Changes to a minibinder against a DUF218 domain-containing protein

The target is a DUF218 domain-containing protein from Rhodobacterales.

Target sequence: MTCAFILGAAVWPGGRPSPTLERRSLHAAQMYHAGRVSRIMCCGGLGRNAPSEADVMVEILTGAGVPRTAILIEDRSTTTRENIAFGLERLGMSDEIVLVTDGYHAPRARAIARSLGIRCTSDSPAHKARPRTILRESGAWLKFLWQRMRGI

Starting binder sequence: EKKKDKYASFWAFKMPDGTYNLYISIYKKKKDEYYYEGRITIPNITKKELKEYVKKLAEKYSEVEGNNGPDNLEDFFKSLDQ

All structures and binding outcomes described here come from a computational model, and none has been measured.

1. With the starting design as the parent, what does Y36R do in the binder's third strand? Prediction: the mutant is expected to be a weaker binder. Tyr36 rests against target Arg16 and Pro17, with a backbone hydrogen bond to Arg16. The mutant has no reliable placement on the target, so lost ring packing is only a possible cause. The parent stays.

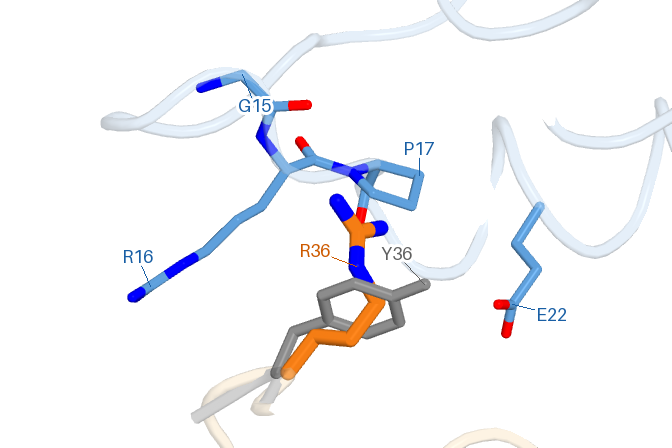
Y36R overlaid on the parent's pose near target Arg16, Pro17 and Glu22, with the old side chain gray, the new one orange and target residues blue. These views use one predicted model apiece and draw its polar contacts as dashes; the text goes by what most predictions agree on, which may be fewer bonds.

2. What happens when F13E, Y36S, E63G and E65V come together? Prediction: they are expected to destabilize the complex. Binder Phe13, on the first strand, lies against target Leu26, Ala29, Gln30, His33 and Ala64, a largely nonpolar patch that probably suits a charge poorly. The binder also loses its Tyr36 ring, while its fourth-strand Glu63 and Glu65 have no lasting target contacts to lose. The mutant's pose is uncertain, and no single change can be blamed.

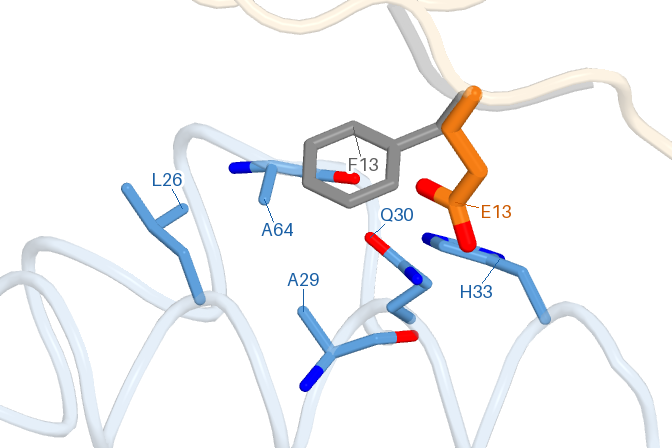
F13E superimposed on the parent's pose, among target Leu26, Ala29, Gln30, His33 and Ala64.

3. How does the second strand take Y23N? Prediction: this mutant is less likely to bind, by the model. Binder Tyr23 hydrogen bonds to target Glu22 and covers target Leu26, Ile60 and Ala64. A short, polar asparagine would presumably cover that hydrophobic surface poorly, though there is no dependable pose to show it.

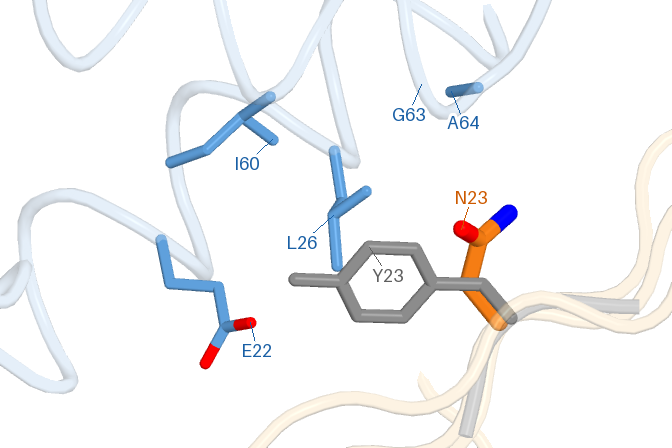
Y23N beside target Glu22, Leu26, Ile60 and Ala64.

4. What about a larger ring there, Y23W, along with Y7F, Y27T and K29L? Prediction: a weaker binder is expected, with no well-defined placement. Binder Tyr23 and Tyr27 both hydrogen bond to target Glu22 in the parent, whereas Tyr7 and Lys29, on its first and second strands, make no consistent target contact. Disturbance around Glu22 is a reasonable guess, but the changes are not separated.

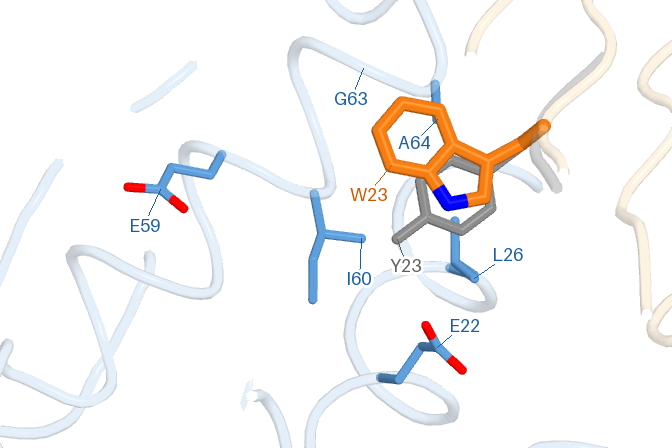
Y23W laid over the parent's pose, with target Glu22, Leu26, Ile60 and Ala64.

5. What follows from N67R, in a binder loop? Prediction: the change is expected to destabilize the complex. Asn67 has no persistent partner on the target, and the mutant cannot be placed with confidence. The contacts do not explain this result.

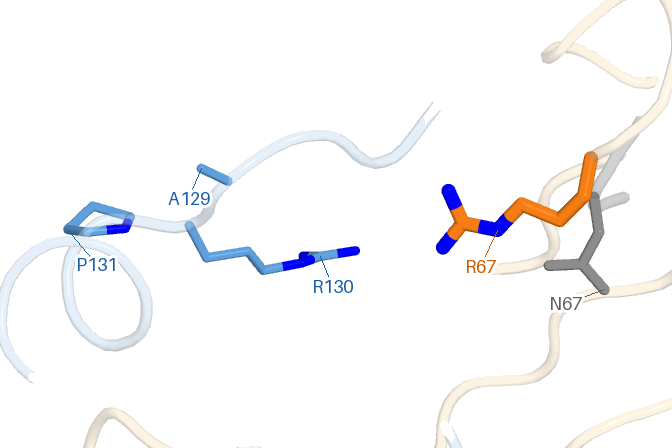
N67R near target Ala129, Arg130 and Pro131.

6. How do M15I and R39E fare as a pair? Prediction: by the model, binding is less likely. In the parent, first-strand Met15 touches target His33, and third-strand Arg39 forms a salt bridge with target Glu59. Reversing the charge could turn that attraction into repulsion. The mutant's pose is unresolved, however, and the branched isoleucine may also contribute.

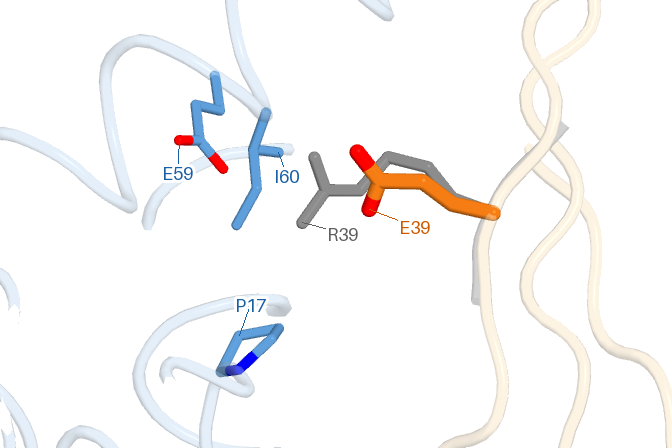
R39E overlaid on the parent's pose, by target Pro17, Glu59 and Ile60.

7. Suppose binder position 23 becomes aliphatic, with Y23L: what then? Prediction: the mutant is expected to be a weaker binder, and its placement is unreliable. Leucine is nonpolar, like target Leu26, Ile60 and Ala64, but lacks both tyrosine's flat ring and the hydroxyl that reaches target Glu22. Hydrophobicity alone seems insufficient here.

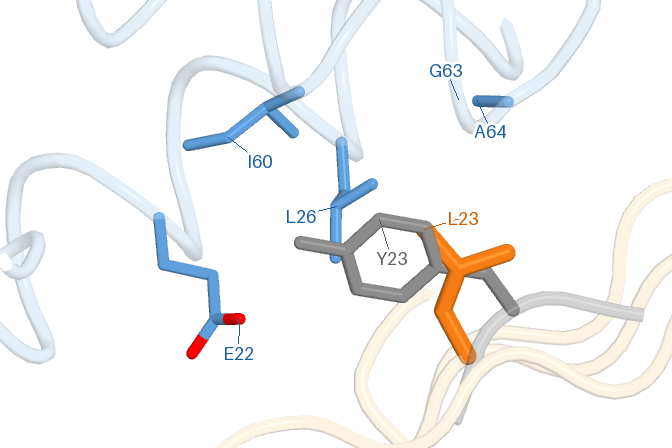
Y23L with target Glu22, Leu26, Ile60 and Ala64.

8. And the same exchange farther along the second strand, Y27L? Prediction: it is expected to destabilize the complex. Binder Tyr27 hydrogen bonds to target Glu22, which a leucine side chain cannot do. Losing that bond is a plausible cause, although the model settles on no clear arrangement for the mutant.

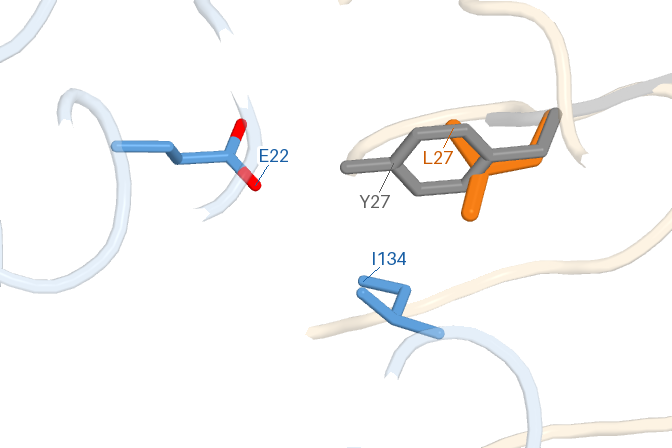
Y27L superimposed on the parent's pose, with target Glu22 and Ile134.

9. What does D71E do, lengthening an acidic side chain in a binder loop? Prediction: the mutant is less likely to bind, by the model. Asp71 makes no sustained contact with the target, and the glutamate version yields no trustworthy pose, so the cause is unclear.

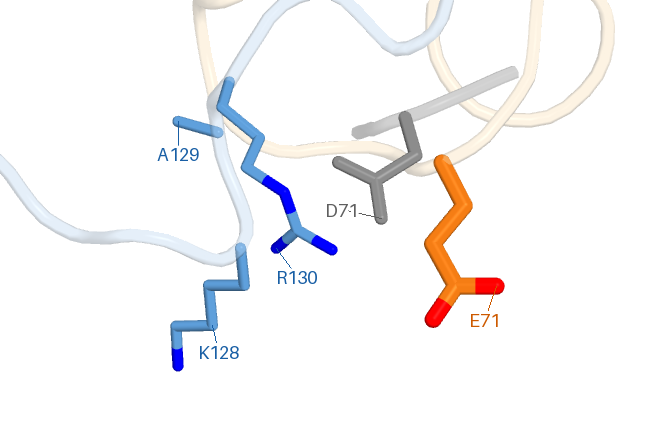
D71E laid over the parent's pose, near target Lys128, Ala129 and Arg130.

10. How does the nearby loop change N68E turn out? Prediction: a weaker binder is expected. Binder Asn68 sits against target Gln30. Glutamate adds both length and negative charge, and the charge may be unwelcome here, but the mutant's uncertain pose leaves that open. The starting design is still the parent.

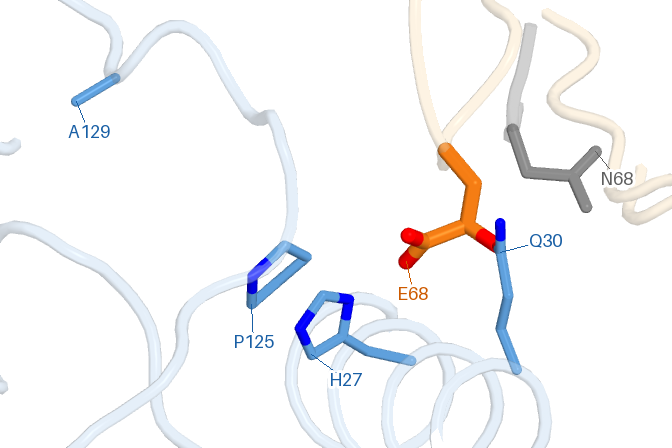
N68E beside target His27 and Gln30.

11. What comes of N21L, on the binder's second strand? Prediction: the mutant is expected to be a much stronger binder. Asn21 only grazes target Ala64 and Gly65, whereas Leu21 packs against Ala64. A nonpolar side chain probably suits alanine's methyl group better than an amide does. The gain comes even though binder Tyr23 loses its hydrogen bond to target Glu22. This mutant becomes the parent.

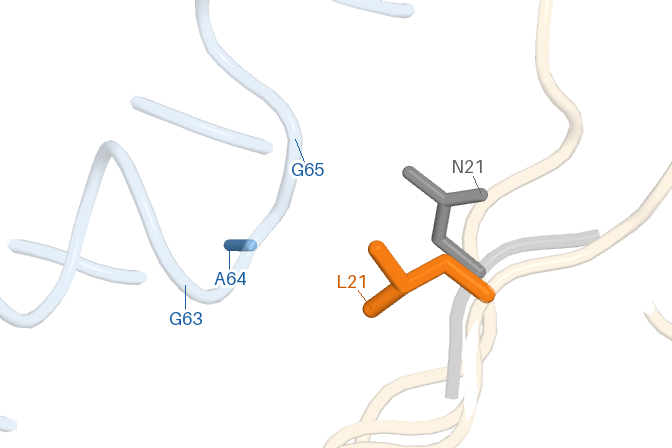
N21L next to target Gly63, Ala64 and Gly65.

12. What happens when Y34W, Y36R, S62P and N68Q are added together? Prediction: they are expected to stabilize the complex, and all are carried forward. On the binder's third strand, Tyr34 merely brushes target Trp12, while Trp34 makes a backbone hydrogen bond to it and leans on target Pro19. Binder Arg36 keeps the contact with target Pro17 and trades target Arg16 for salt bridges to Glu22 and Glu59. In the binder's loops, Gln68 still meets target Gln30, and position 62 has no regular target contact before or after. Elsewhere, binder Tyr23 regains its bond to Glu22, binder Glu33 reaches Trp12, and binder Thr41 stops packing against target Gly63. Since Y36R alone fares worse in the starting design, either its effect depends on its neighbors or the other changes outweigh it.

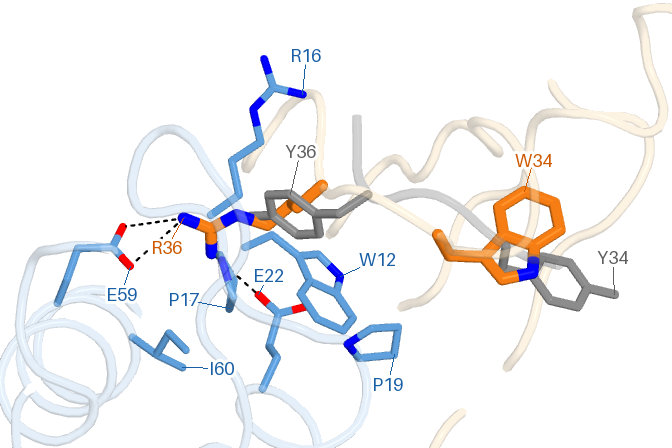
Y36R and Y34W among target Trp12, Arg16, Pro17, Pro19, Glu22 and Glu59.

13. What does a bigger aromatic, F13W, do on the first strand? Prediction: the mutant is about as likely to bind as the parent, by the model. Binder Trp13 keeps target Ala29, Gln30, His33 and Ala64 and adds a hydrogen bond to Gln30, but gives up target Leu26. Binder Tyr27 gains packing with target Glu22, while binder Glu33 leaves target Trp12. Gains and losses may cancel, and Phe13 stays.

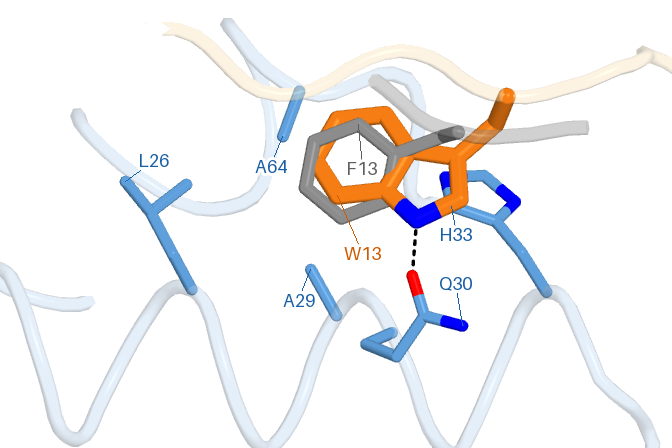
F13W against target Leu26, Ala29, Gln30, His33 and Ala64.

14. And if a ring on that strand gives way to a flexible chain, in W11M? Prediction: the complex is expected to be about as stable as before. Binder Trp11 spans target Leu26, His27 and Gln30, while Met11 touches only Leu26. This suggests that the ring's extra reach adds little. The parent keeps Trp11.

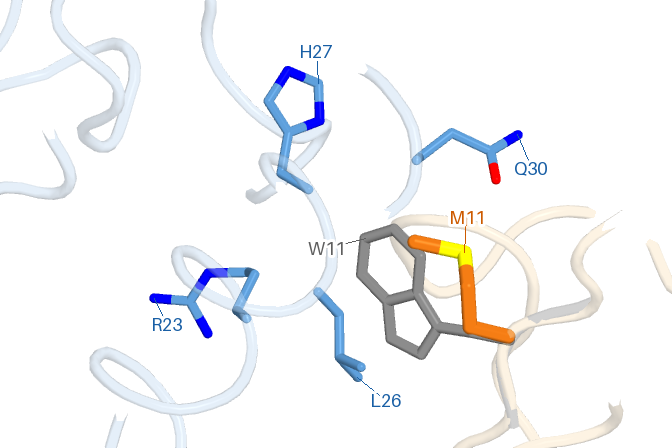
W11M near target Arg23, Leu26, His27 and Gln30.

15. How does the binder respond to Y23M with R36M? Prediction: it is expected to be a far weaker binder. Met23 retains target Leu26, Gly63 and Ala64 but loses Ile60 and Glu22. Met36 retains target Pro17 but cannot form the salt bridges to Glu22 and Glu59. Binder Arg39 picks up Glu22, yet binder Glu33 and Trp34 lose contacts with target Trp12, as does binder Trp11 with target Gln30. Removing polar partners of Glu22 probably matters, though neither change is tested alone. Both are discarded.

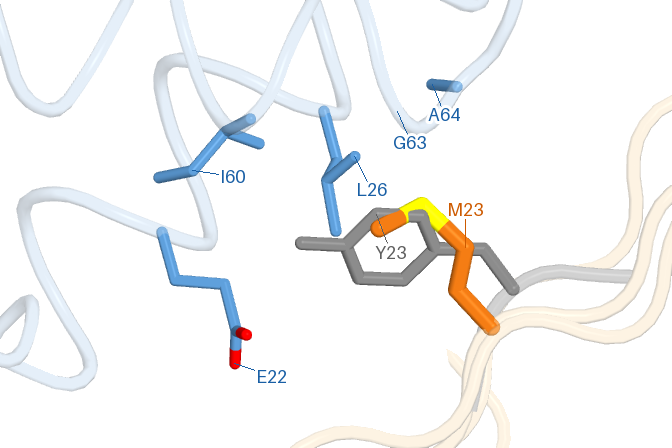
Y23M with target Glu22, Leu26, Ile60, Gly63 and Ala64.

16. What does Y23W do by itself in this parent? Prediction: it is expected to destabilize the complex greatly. Binder Trp23 touches the same target residues as tyrosine, but without the hydrogen bond to Glu22. Binder Glu33 and Trp34 lose contacts with target Trp12, and binder Arg36 loses its bridge to target Glu59. As the N21L mutant does well without the Tyr23 bond, the likelier problem is a bulkier ring shifting the interface. Tyr23 stays.

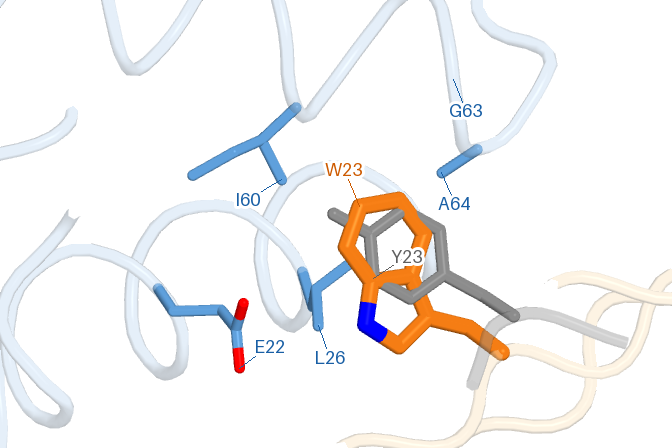
Y23W facing target Glu22, Leu26, Ile60, Gly63 and Ala64.

17. Where do T41I and D71K lead? Prediction: the mutant is more likely to bind, by the model, and becomes the parent. On the binder's third strand, Thr41 hydrogen bonds to the backbone of target Gly63, and Ile41 packs against that glycine instead. Glycine leaves an open surface that a nonpolar group may cover well. Binder Gln68 gains a hydrogen bond to target Gln30, while binder Arg36 loses its bridge to target Glu59. Binder Lys71, like the aspartate before it, has no stable target contact, but it may still share the credit.

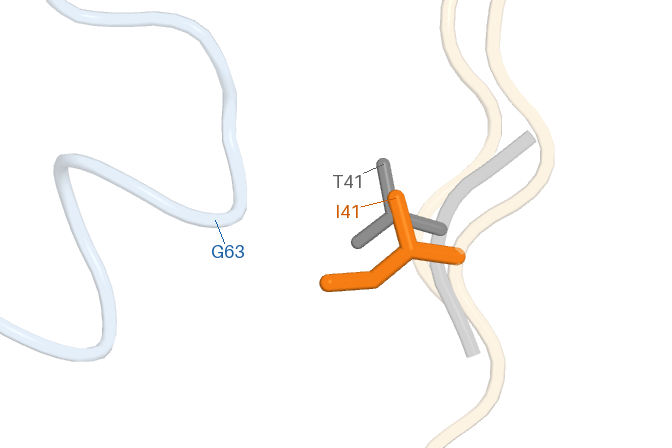
T41I beside target Gly63.

18. What is the effect of S25E with E33D? Prediction: a much weaker binder is expected, and the parent is kept. Ser25, on the binder's second strand, hydrogen bonds to target Glu22, whereas Glu25 presses a like charge against it. Third-strand Glu33 lies against target Trp12 and forms salt bridges with target Arg130 and Arg132, and the shorter Asp33 holds none of these. The backbone bonds from binder Asp32 to Arg130 and from binder Trp34 to Trp12 also go, as does the bridge from binder Arg36 to Glu22. Repulsion and lost reach could both contribute.

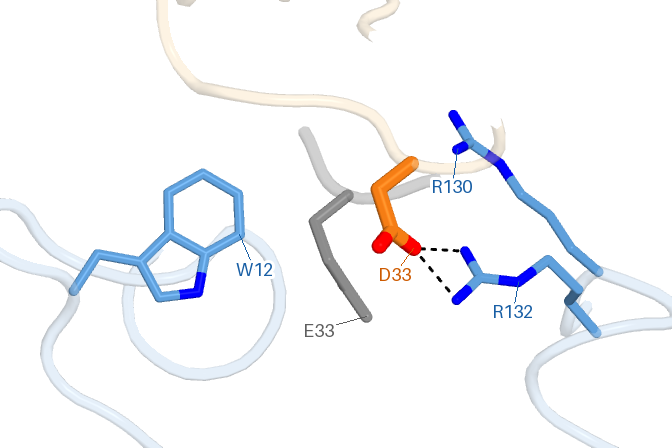
E33D near target Trp12, Arg130 and Arg132.

The best design overall is mutant 17, which carries N21L, Y34W, Y36R, T41I, S62P, N68Q and D71K. It is expected to be a far stronger binder than the starting design, and its interface is predicted with confidence.

Final binder sequence: EKKKDKYASFWAFKMPDGTYLLYISIYKKKKDEWYREGRIIIPNITKKELKEYVKKLAEKYPEVEGNQGPKNLEDFFKSLDQ

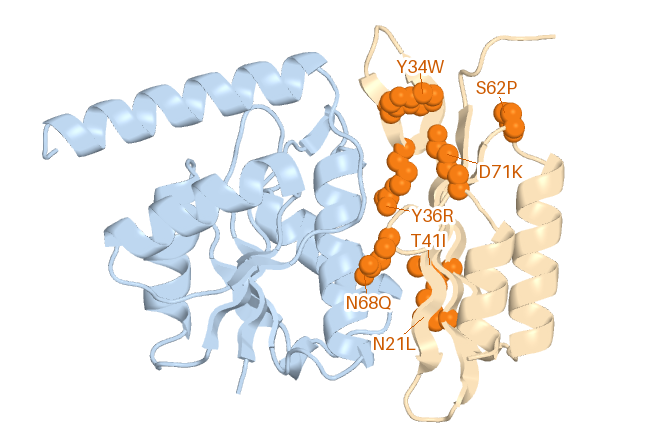
The whole final complex, with the target pale blue, the binder pale orange and side chains that differ from the start as orange spheres.

What, then, does this target want from a binder? Over the target's helical surface around Leu26, Ile60, Gly63 and Ala64, the predictions favor nonpolar cover: an aromatic at binder position 13, leucine at 21, tyrosine at 23 and, less certainly, isoleucine at 41. Binder position 11 accepts tryptophan or methionine, and a neutral amide at 68 suits target His27 and Gln30.

They also favor polar partners for the target's charges. Binder Tyr23, Ser25, Tyr27 and Arg36 surround target Glu22, although Arg36 is favored only in combination with other changes. Binder Arg39 pairs with target Glu59, and binder Glu33 reaches target Arg130 and Arg132, beside the backbone bond from binder Trp34 to target Trp12. The predictions argue against replacing Tyr23 or Tyr27. From combined changes, they also caution against acids at binder positions 13, 25 and 39 and against shortening Glu33.